Changing a nanobody against an aconitase X swivel domain

The target is an aconitase X swivel domain-containing protein from an unclassified Mesorhizobium, and the chain shown may be just one domain of it.

Target sequence: MISDALPILALEKPINLWGGLDPRDGTITDGGHPQRGQSIAGKVVILPGTHGSSSGVSILIDAVRRGFGPAAIVVRRPDPQIAIASLLARELYGTTLPVKVANADEYSQLEKQRSISVAHLFPSRDQNS

Starting binder, a nanobody of 120 residues: QVQLVESGGGLVQAGGSLRLSCAASGSISNLILMGWYRQAPGKQREVVATSVGGGYIHYADSVKGRFTISRDNDKNTVDLQMNNLKPEDTADYYCRALQLSRSGSITWYWGQGTQVTVSS

In silico complex, binder last:
């Protein structure tokens, strides 16, 4: 259903979580980022990568705690900062931050889409029964 | 290759205070999280307080305002100041750390634990 779909935000460049994201509203604040001023909150974020200090994990966790985290993150390759953020969101707040490692074809398709539901991105056995 | 050694546990009267300390040694680069967990008899291990990254601190609701975590990245220690202790704080307290290696490996470590008993 279209009402279950969440907007996709495909990032054009890697994000620096430390100093490049405002946890208070999920806004990209890095002046060198082409999507500065856009928010990751509530979106399925297609993320080409992270860079900068590993302390940036705390910024993403704080955004998630405040309710301004992404609905899901899709990466092309495992990203340790994102993996740790997902682990700690669950550990500290009982909150799921879904992370998908997509193959090249899937990643490219998602970059071109306007929306997708979390359920379609992460199918479960209950959907099939 | 990371060892965590706790100290400071013991018996204390309700309303009293106790300070736990944990020192990390070994291959201790890039400890993203250091913190304290506890396990009371017959209960699951639960988070008490954690320090993540450059100073992001989390407390369990049950200890907010009574416990204070502090972390010294130069000494690789994490301390827990426990004030206004209650009998329900009785537990084994465990130091925990999360390490991110340069290769991107993510590893959790546990200490051996230190007992805290709060008598009524």
């Amino acid at each position: 259903m279209i009402s279950d779909a969440l907007p996709i935000l495909a990032l054009e460049k890697p994000i620096n979580l430390w100093g490049g994201l405002d946890p208070r509203d999920g806004t990209i604040t890095d002046g060198g980022h082409p999507q500065r001023g856009q928010s990751i909150a509530g979106k399925v974020v297609i993320l080409p990568g992270t860079h900068g200090s590993s302390s940036g994990v705390s910024i993403l966790i704080d955004a998630v705690r405040r309710g301004f985290g992404p609905a899901a993150i899709v990466v092309r390759r495992p990203d340790p900062q994102i993996a740790i953020a997902s682990l700690l969101a669950r550990e500290l707040y009982g909150t799921t931050l879904p992370v998908k490692v997509a193959n090249a074809d899937e990643y490219s398709q998602l970059e071109k889409q306007r929306s997708i539901s979390v359920a379609h991105l992460f199918p479960s056995r209950d959907q099939n029964s | 290759q990371v060892q965590l050694v706790e100290s400071g546990g013991g018996l204390v009267q309700a309303g009293g205070s106790l300070r736990l300390s944990c020192a990390a040694s070994g291959s201790i680069s890039n400890l993203i999280l250091m913190g304290w967990y506890r396990q009371a008899p017959g209960k699951q291990r639960e988070v008490v307080a954690t320090s993540v990254g450059g100073g992001y601190i989390h407390y369990a609701d049950s200890v907010k305002g009574r416990f204070t975590i502090s972390r010294d990245n130069d000494k690789n220690t994490v301390d827990l100041q426990m004030n206004n202790l209650k009998p329900e704080d009785t537990a084994d307290y465990y130091c925990r750390a999360l390490q991110l290696s340069r290769s991107g490996s993510i590893t959790w470590y546990w200490g051996q634990g230190t007992q805290v008993t709060v008598s009524s």

The site is mostly helical. One stretch of the target supplies S54, S55, V57, S58, I61, D62 and R65, another supplies P80, A83, I84, L87, L88, E91, L92 and Y93, and W18 sits in a loop. Numbering runs sequentially along each chain, without an antibody scheme. All structures and outcomes here are computed, and none has been checked by experiment. Each mutant is built on the running best, initially the starting binder, and compared with it.

Binder V52, in CDR2, rests on target L88, and binder R96, in CDR3, forms a salt bridge with target E91. Would V52Q together with R96I be a step backward?

Prediction: Yes, binding worsens sharply. The mutant cannot be placed reliably on the target. Putting a polar amide beside a leucine and removing a charge pair could each be costly, but their effects cannot be separated here.

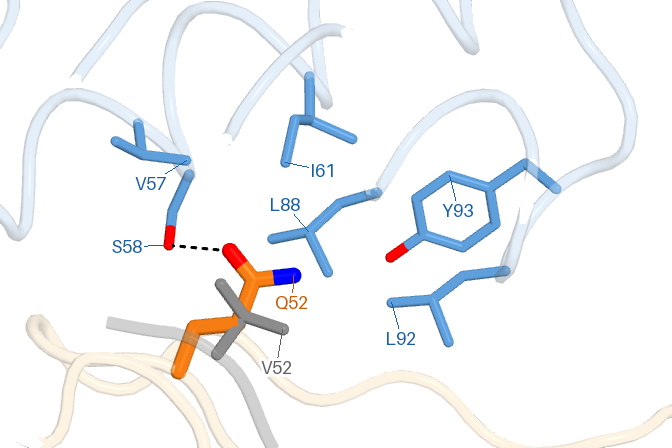
V52Q near target S58, I61, L88 and L92, with the old side chain gray, the new one orange and target residues blue. The close-ups each come from a single predicted structure, whose polar contacts are dashed; the text counts only contacts that most of the models share.

In CDR2, binder V52 touches target L88, while binder H58 lies against target L92 and Y93. What happens to binding with V52I and H58F?

Prediction: Binding increases. Binder I52 grazes target S58, I61, L88 and L92, and F58 keeps the histidine's partners. Binder T50 eases away from target L92, and binder L98 from target L88. More nonpolar side chains probably suit this greasy patch, though neither change can be credited alone. Both are carried forward.

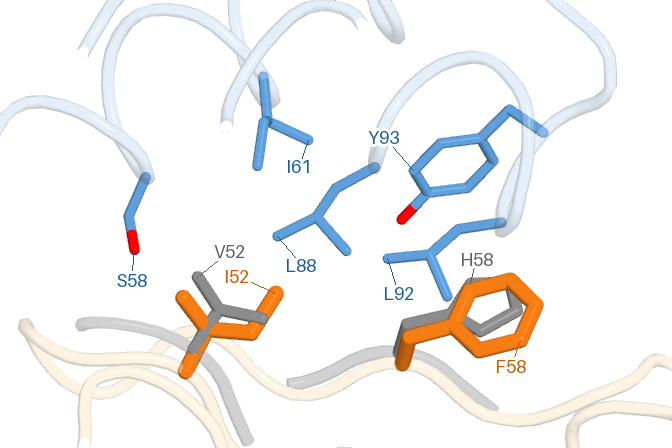
V52I and H58F with target S58, I61, L88, L92 and Y93.

Binder F58 now sits against target L92 and Y93. What verdict describes the binding consequence of F58L?

Prediction: Decline. The modelled loss is large, although leucine reaches the same target residues and binder L98 regains target L88. The contacts alone do not explain this, but a flat ring may cover the patch better than a branched chain. F58 stays.

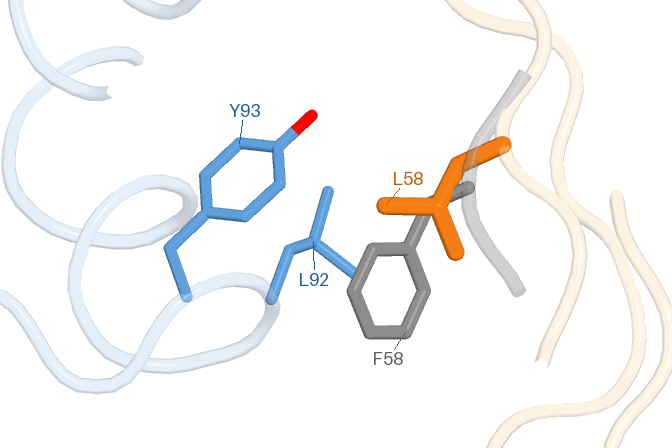
F58L beside target L92 and Y93.

Binder T50, in CDR2, only brushes target L92. Is the interaction likely to be reinforced by T50L?

Prediction: Yes, likely reinforced. Binder L50 settles against target L92, although binder L100 loses touch with target I84. Leucine is longer than threonine and has no hydroxyl, so it plausibly closes a gap beside this nonpolar residue. T50L joins the running best.

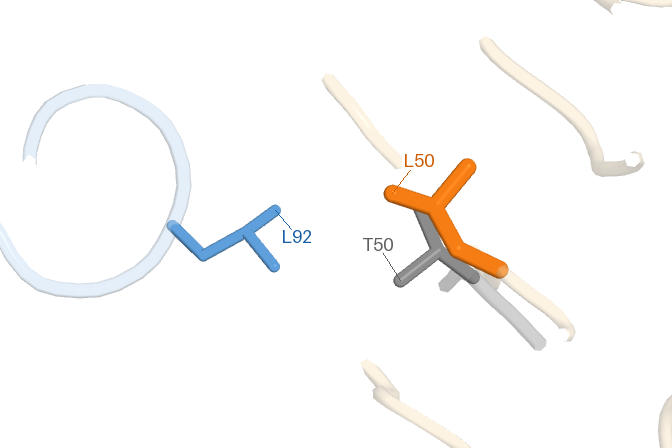
T50L beside target L92.

Binder I52 makes light contact with target S58, I61, L88 and L92. Is the I52H mutant better, worse or a tie?

Prediction: Worse, by a wide margin. No dependable binding arrangement emerges. A rigid, polar ring may fit poorly among these mostly nonpolar neighbours, a reading consistent with the earlier mutant carrying glutamine here.

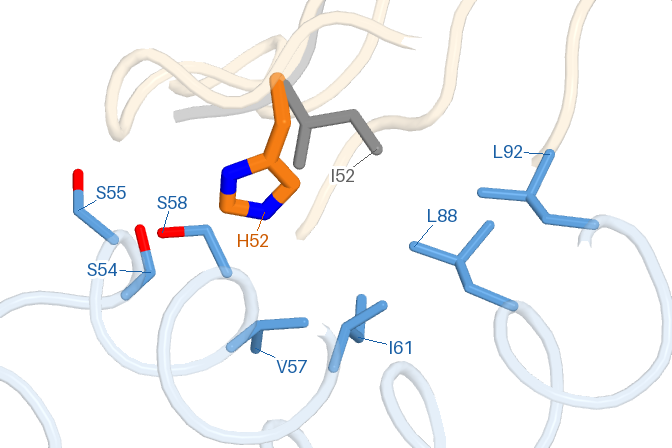
I52H among target residues including V57, S58, I61, L88 and L92.

Binder G54, in CDR2, makes a backbone hydrogen bond to target S55. Does G54V bring stronger binding than the running best?

Prediction: No, binding about matches it. Valine keeps the backbone bond and reaches target W18, but binder G53 loses its backbone hydrogen bond to target S58. The gain and loss may cancel, and the glycine is retained.

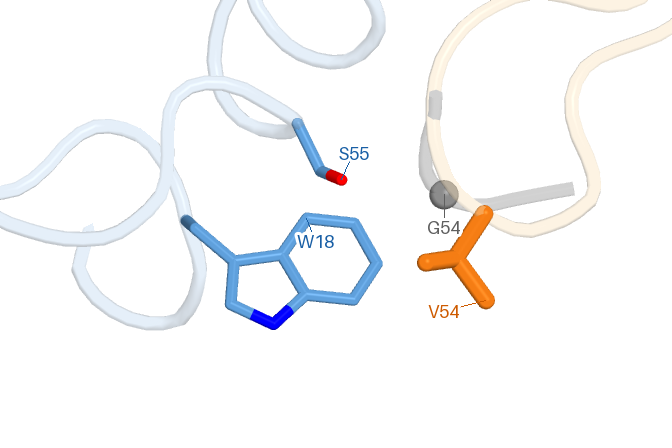
G54V with target W18 and S55.

With L50 now in the binder, F58 still contacts target L92 and Y93. Would F58L be a step backward in this setting?

Prediction: Yes, binding worsens greatly, and this time the binder's position is uncertain. The same result in two backgrounds strengthens the inference that position 58 needs a ring, and that nonpolar character alone is insufficient.

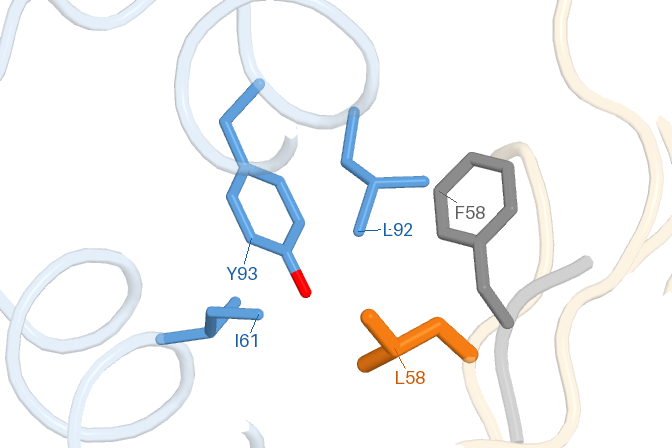
F58L with target I61, L92 and Y93.

Binder I32, in CDR1, leans on target I84. What happens to binding if I32L is introduced?

Prediction: Binding increases. Leucine holds on to target I84 and also reaches target S54 and V57. The two side chains are isomers, so shape is the likely cause: branching farther from the backbone seems to let leucine span both helical stretches. I32L is carried forward.

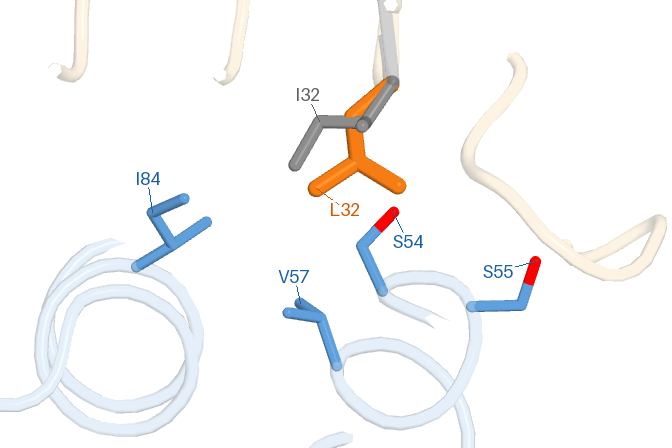
I32L with target S54, S55, V57 and I84.

Binder L50 meets target L92, and binder L100, in CDR3, is back against target I84. What do L50I and L100Q together do to binding?

Prediction: Decline. The drop is steep, and the model finds no trustworthy fit. Isoleucine moves the branch at position 50 toward the backbone, while glutamine puts a polar group beside target I84. Either or both could be responsible.

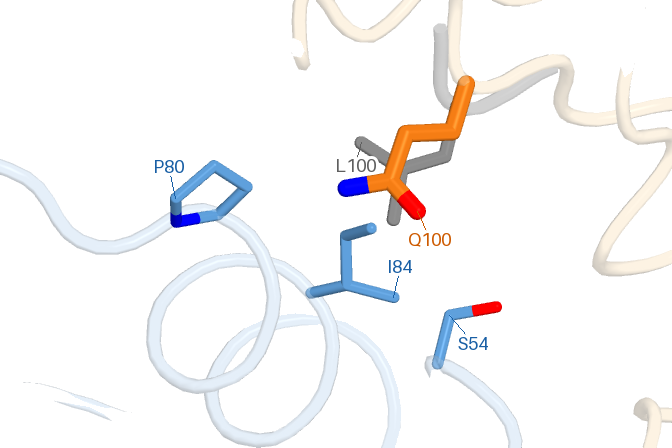
L100Q laid onto the earlier design's pose, with target S54, P80 and I84.

Binder L50 remains in contact with target L92. Is L50F likely to reinforce the interaction?

Prediction: No, it is likely to be badly undermined. The mutant has no well-defined place on the target. Since leucine improves on threonine in the model, this space seems to reward some added bulk, but a phenyl ring may overfill it.

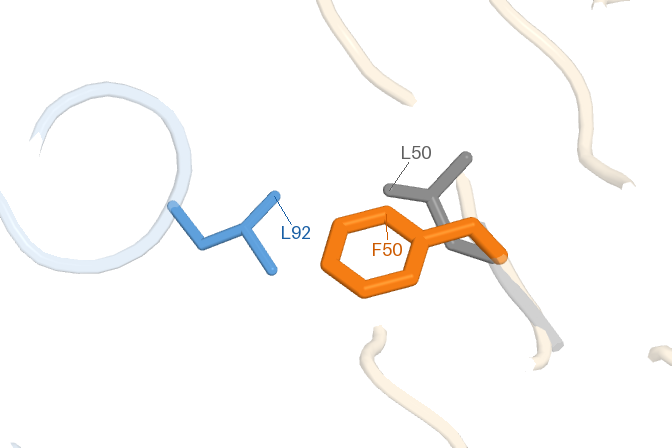
L50F laid onto the earlier design's pose, beside target L92.

Binder Y56, in CDR2, lies along target S58, I61 and D62 and hydrogen bonds to target R65 and Y93. Which tag fits Y56R: better, worse or tie?

Prediction: Worse, and greatly so. Arginine touches and hydrogen bonds to target S58 and forms a salt bridge with target D62. However, the links to target I61, R65 and Y93 disappear, as does the backbone bond from binder G53 to target S58. The new charge pair apparently cannot replace what the tyrosine's ring and hydroxyl provide together.

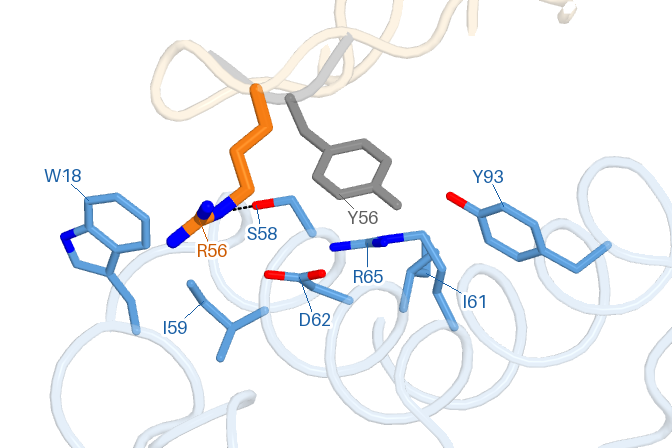
Y56R with target S58, I61, D62, R65 and Y93.

Binder I106, in CDR3, nestles against target P80 and I84. Does I106F bind more strongly than the running best?

Prediction: No, binding weakens considerably. Phenylalanine keeps target I84 but trades P80 for L87, which binder W108 stops touching. The hydrogen bonds from binder N30 to target S54 and from binder Y56 to target R65 also vanish. Such scattered losses suggest that the larger ring shifts the whole binder.

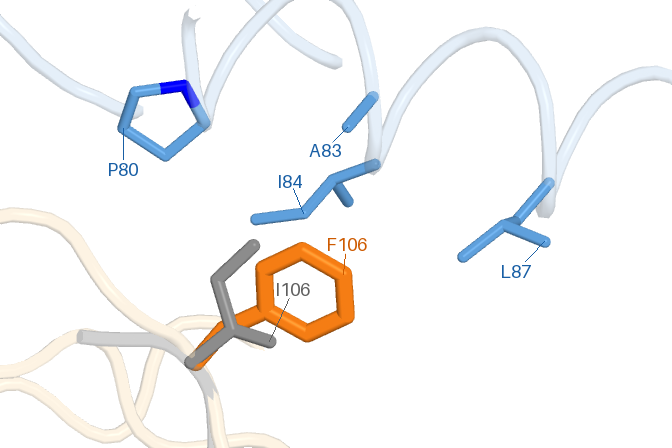
I106F with target P80, A83, I84 and L87.

Binder N30, in CDR1, hydrogen bonds to target S54. Would N30S be a step backward?

Prediction: No, more like standing still. Serine makes no lasting contact with the target, so the asparagine's hydrogen bond appears to contribute little. The running best keeps N30.

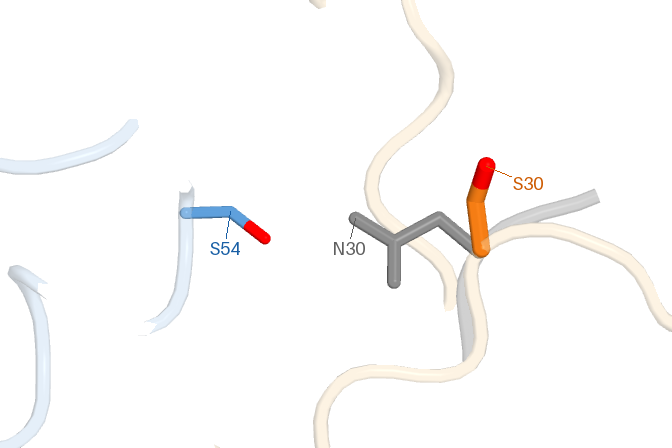
N30S near target S54.

Starting again from binder N30 and its hydrogen bond to target S54, what happens to binding with N30I?

Prediction: Binding decreases steeply, and no convincing complex is found. The missing hydrogen bond is an unlikely explanation, since serine does without it. More plausibly, a branched nonpolar side chain crowds this spot or disturbs the shape of CDR1.

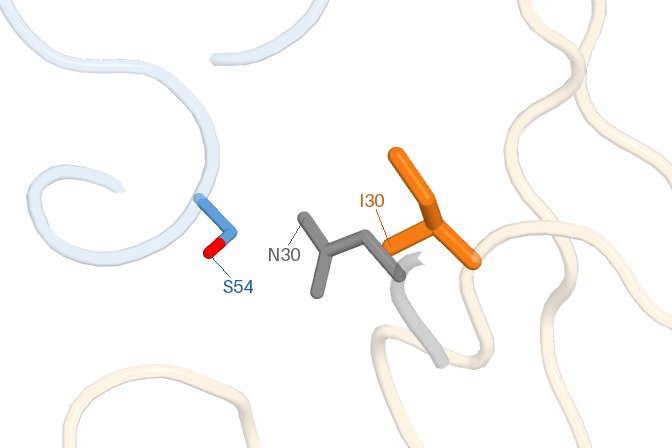
N30I near target S54.

Binder L98, in CDR3, presses on target I84. What verdict sums up the effect of L98R on binding?

Prediction: Decline. It is a large one, with the binder's placement left unresolved. Although target E91 offers an opposite charge in this region, arginine probably brings its own charge against nonpolar I84, L87 and L88, where shedding water is costly.

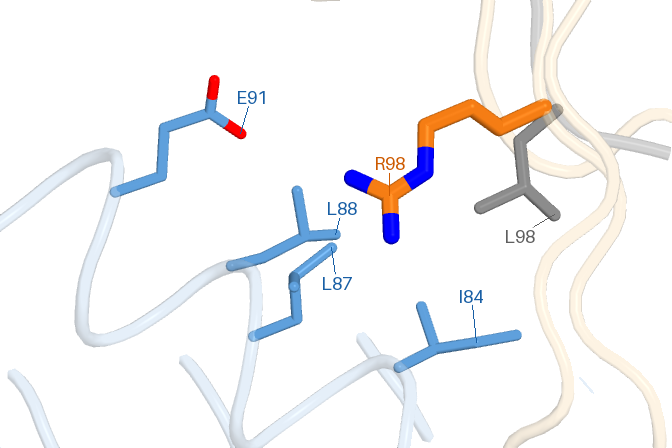
L98R laid onto the earlier design's pose, with target I84, L87, L88 and E91.

Binder G55, in CDR2, has no consistent target contact, while binder I106 touches target P80 and I84. Are G55D and I106L together likely to reinforce the interaction?

Prediction: No, they are likely to undermine it severely. The modelled complex is unreliable. Aspartate could restrict a glycine-rich turn, and leucine could fit the P80 surface less well, but this pair does not reveal which matters.

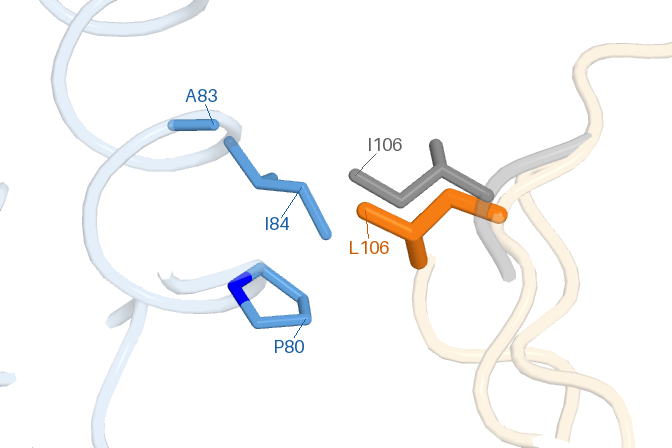
I106L laid onto the earlier design's pose, with target P80, A83 and I84.

Binder F58 covers target L92 and Y93. Should F58D be tagged better, worse or tie?

Prediction: Worse, by a long way. No credible docking arrangement remains. Aspartate removes the ring and sets a negative charge against a largely nonpolar patch. Like the leucine mutants, it points to a preference for a flat aromatic side chain.

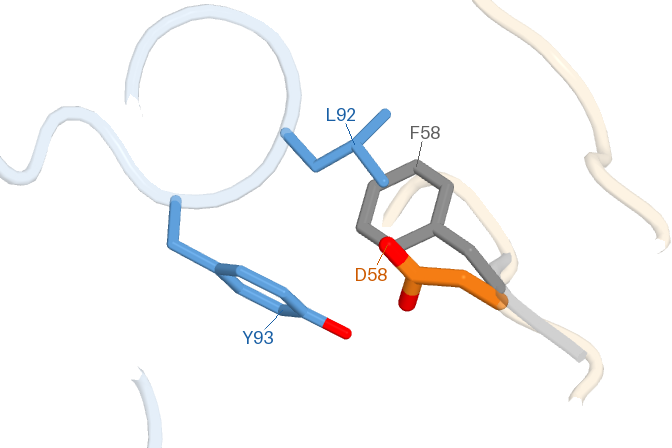
F58D laid onto the earlier design's pose, with target L92 and Y93.

Binder Y56 contacts target S58, I61 and D62 and hydrogen bonds to target R65 and Y93, while binder G104, in CDR3, just grazes target P80. Does Y56D with G104L give stronger binding than the running best?

Prediction: No, binding weakens drastically, and the binder's position cannot be pinned down. Aspartate lacks the tyrosine's ring and may repel target D62, while leucine may crowd target P80. Losing Y56 is a plausible cause given the Y56R result, but neither change is tested alone.

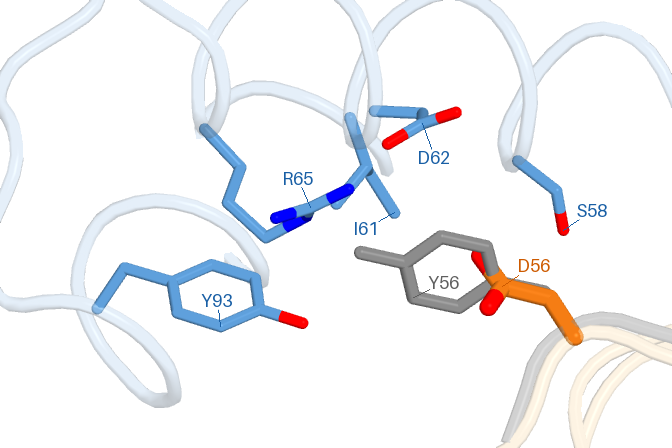
Y56D laid onto the earlier design's pose, with target S58, I61, D62, R65 and Y93.

The overall best design carries I32L, T50L, V52I and H58F. It is predicted to bind far better than the starting binder, and its modelled interface is a confident one.

Final sequence: QVQLVESGGGLVQAGGSLRLSCAASGSISNLLLMGWYRQAPGKQREVVALSIGGGYIFYADSVKGRFTISRDNDKNTVDLQMNNLKPEDTADYYCRALQLSRSGSITWYWGQGTQVTVSS

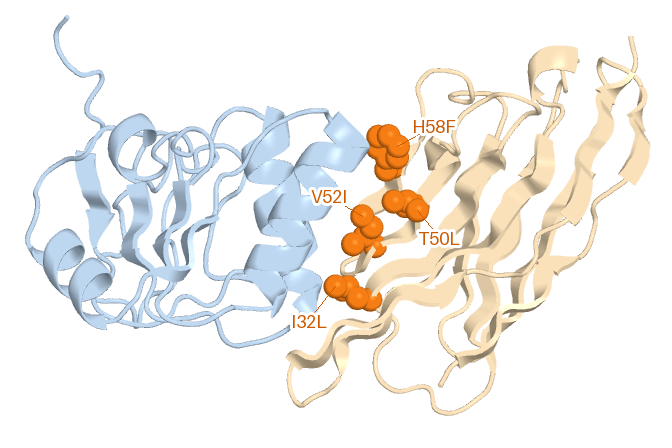
The whole final complex, with the target pale blue, the binder pale orange and the side chains that differ from the start as orange spheres.

For this target, the predictions favor closely fitted nonpolar side chains over the helical surface. Around target L88, L92 and Y93, they favor leucine at binder position 50, isoleucine at 52 and phenylalanine at 58, the last two having been introduced together. Around target I84, they favor leucine at binder position 32, which also reaches target V57, and keeping binder L98 and I106, with L100 alongside.

The favored design also retains its polar contacts. Binder Y56 combines a ring against target I61 with hydrogen bonds to target R65 and Y93, and the backbones of binder G53 and G54 bond to target S58 and S55. Binder Y37 and R96 engage target E91, though their individual importance is untested. Binder position 30 tolerates the small polar serine, and position 54 accepts valine without a clear gain.

The predictions argue against phenylalanine at binder positions 50 and 106, histidine at 52, isoleucine at 30, arginine at 56 and 98, and leucine or aspartate in place of the ring at 58. Modest adjustments of shape fare best, while large rings in apparently snug spaces and charges on nonpolar patches fare poorly.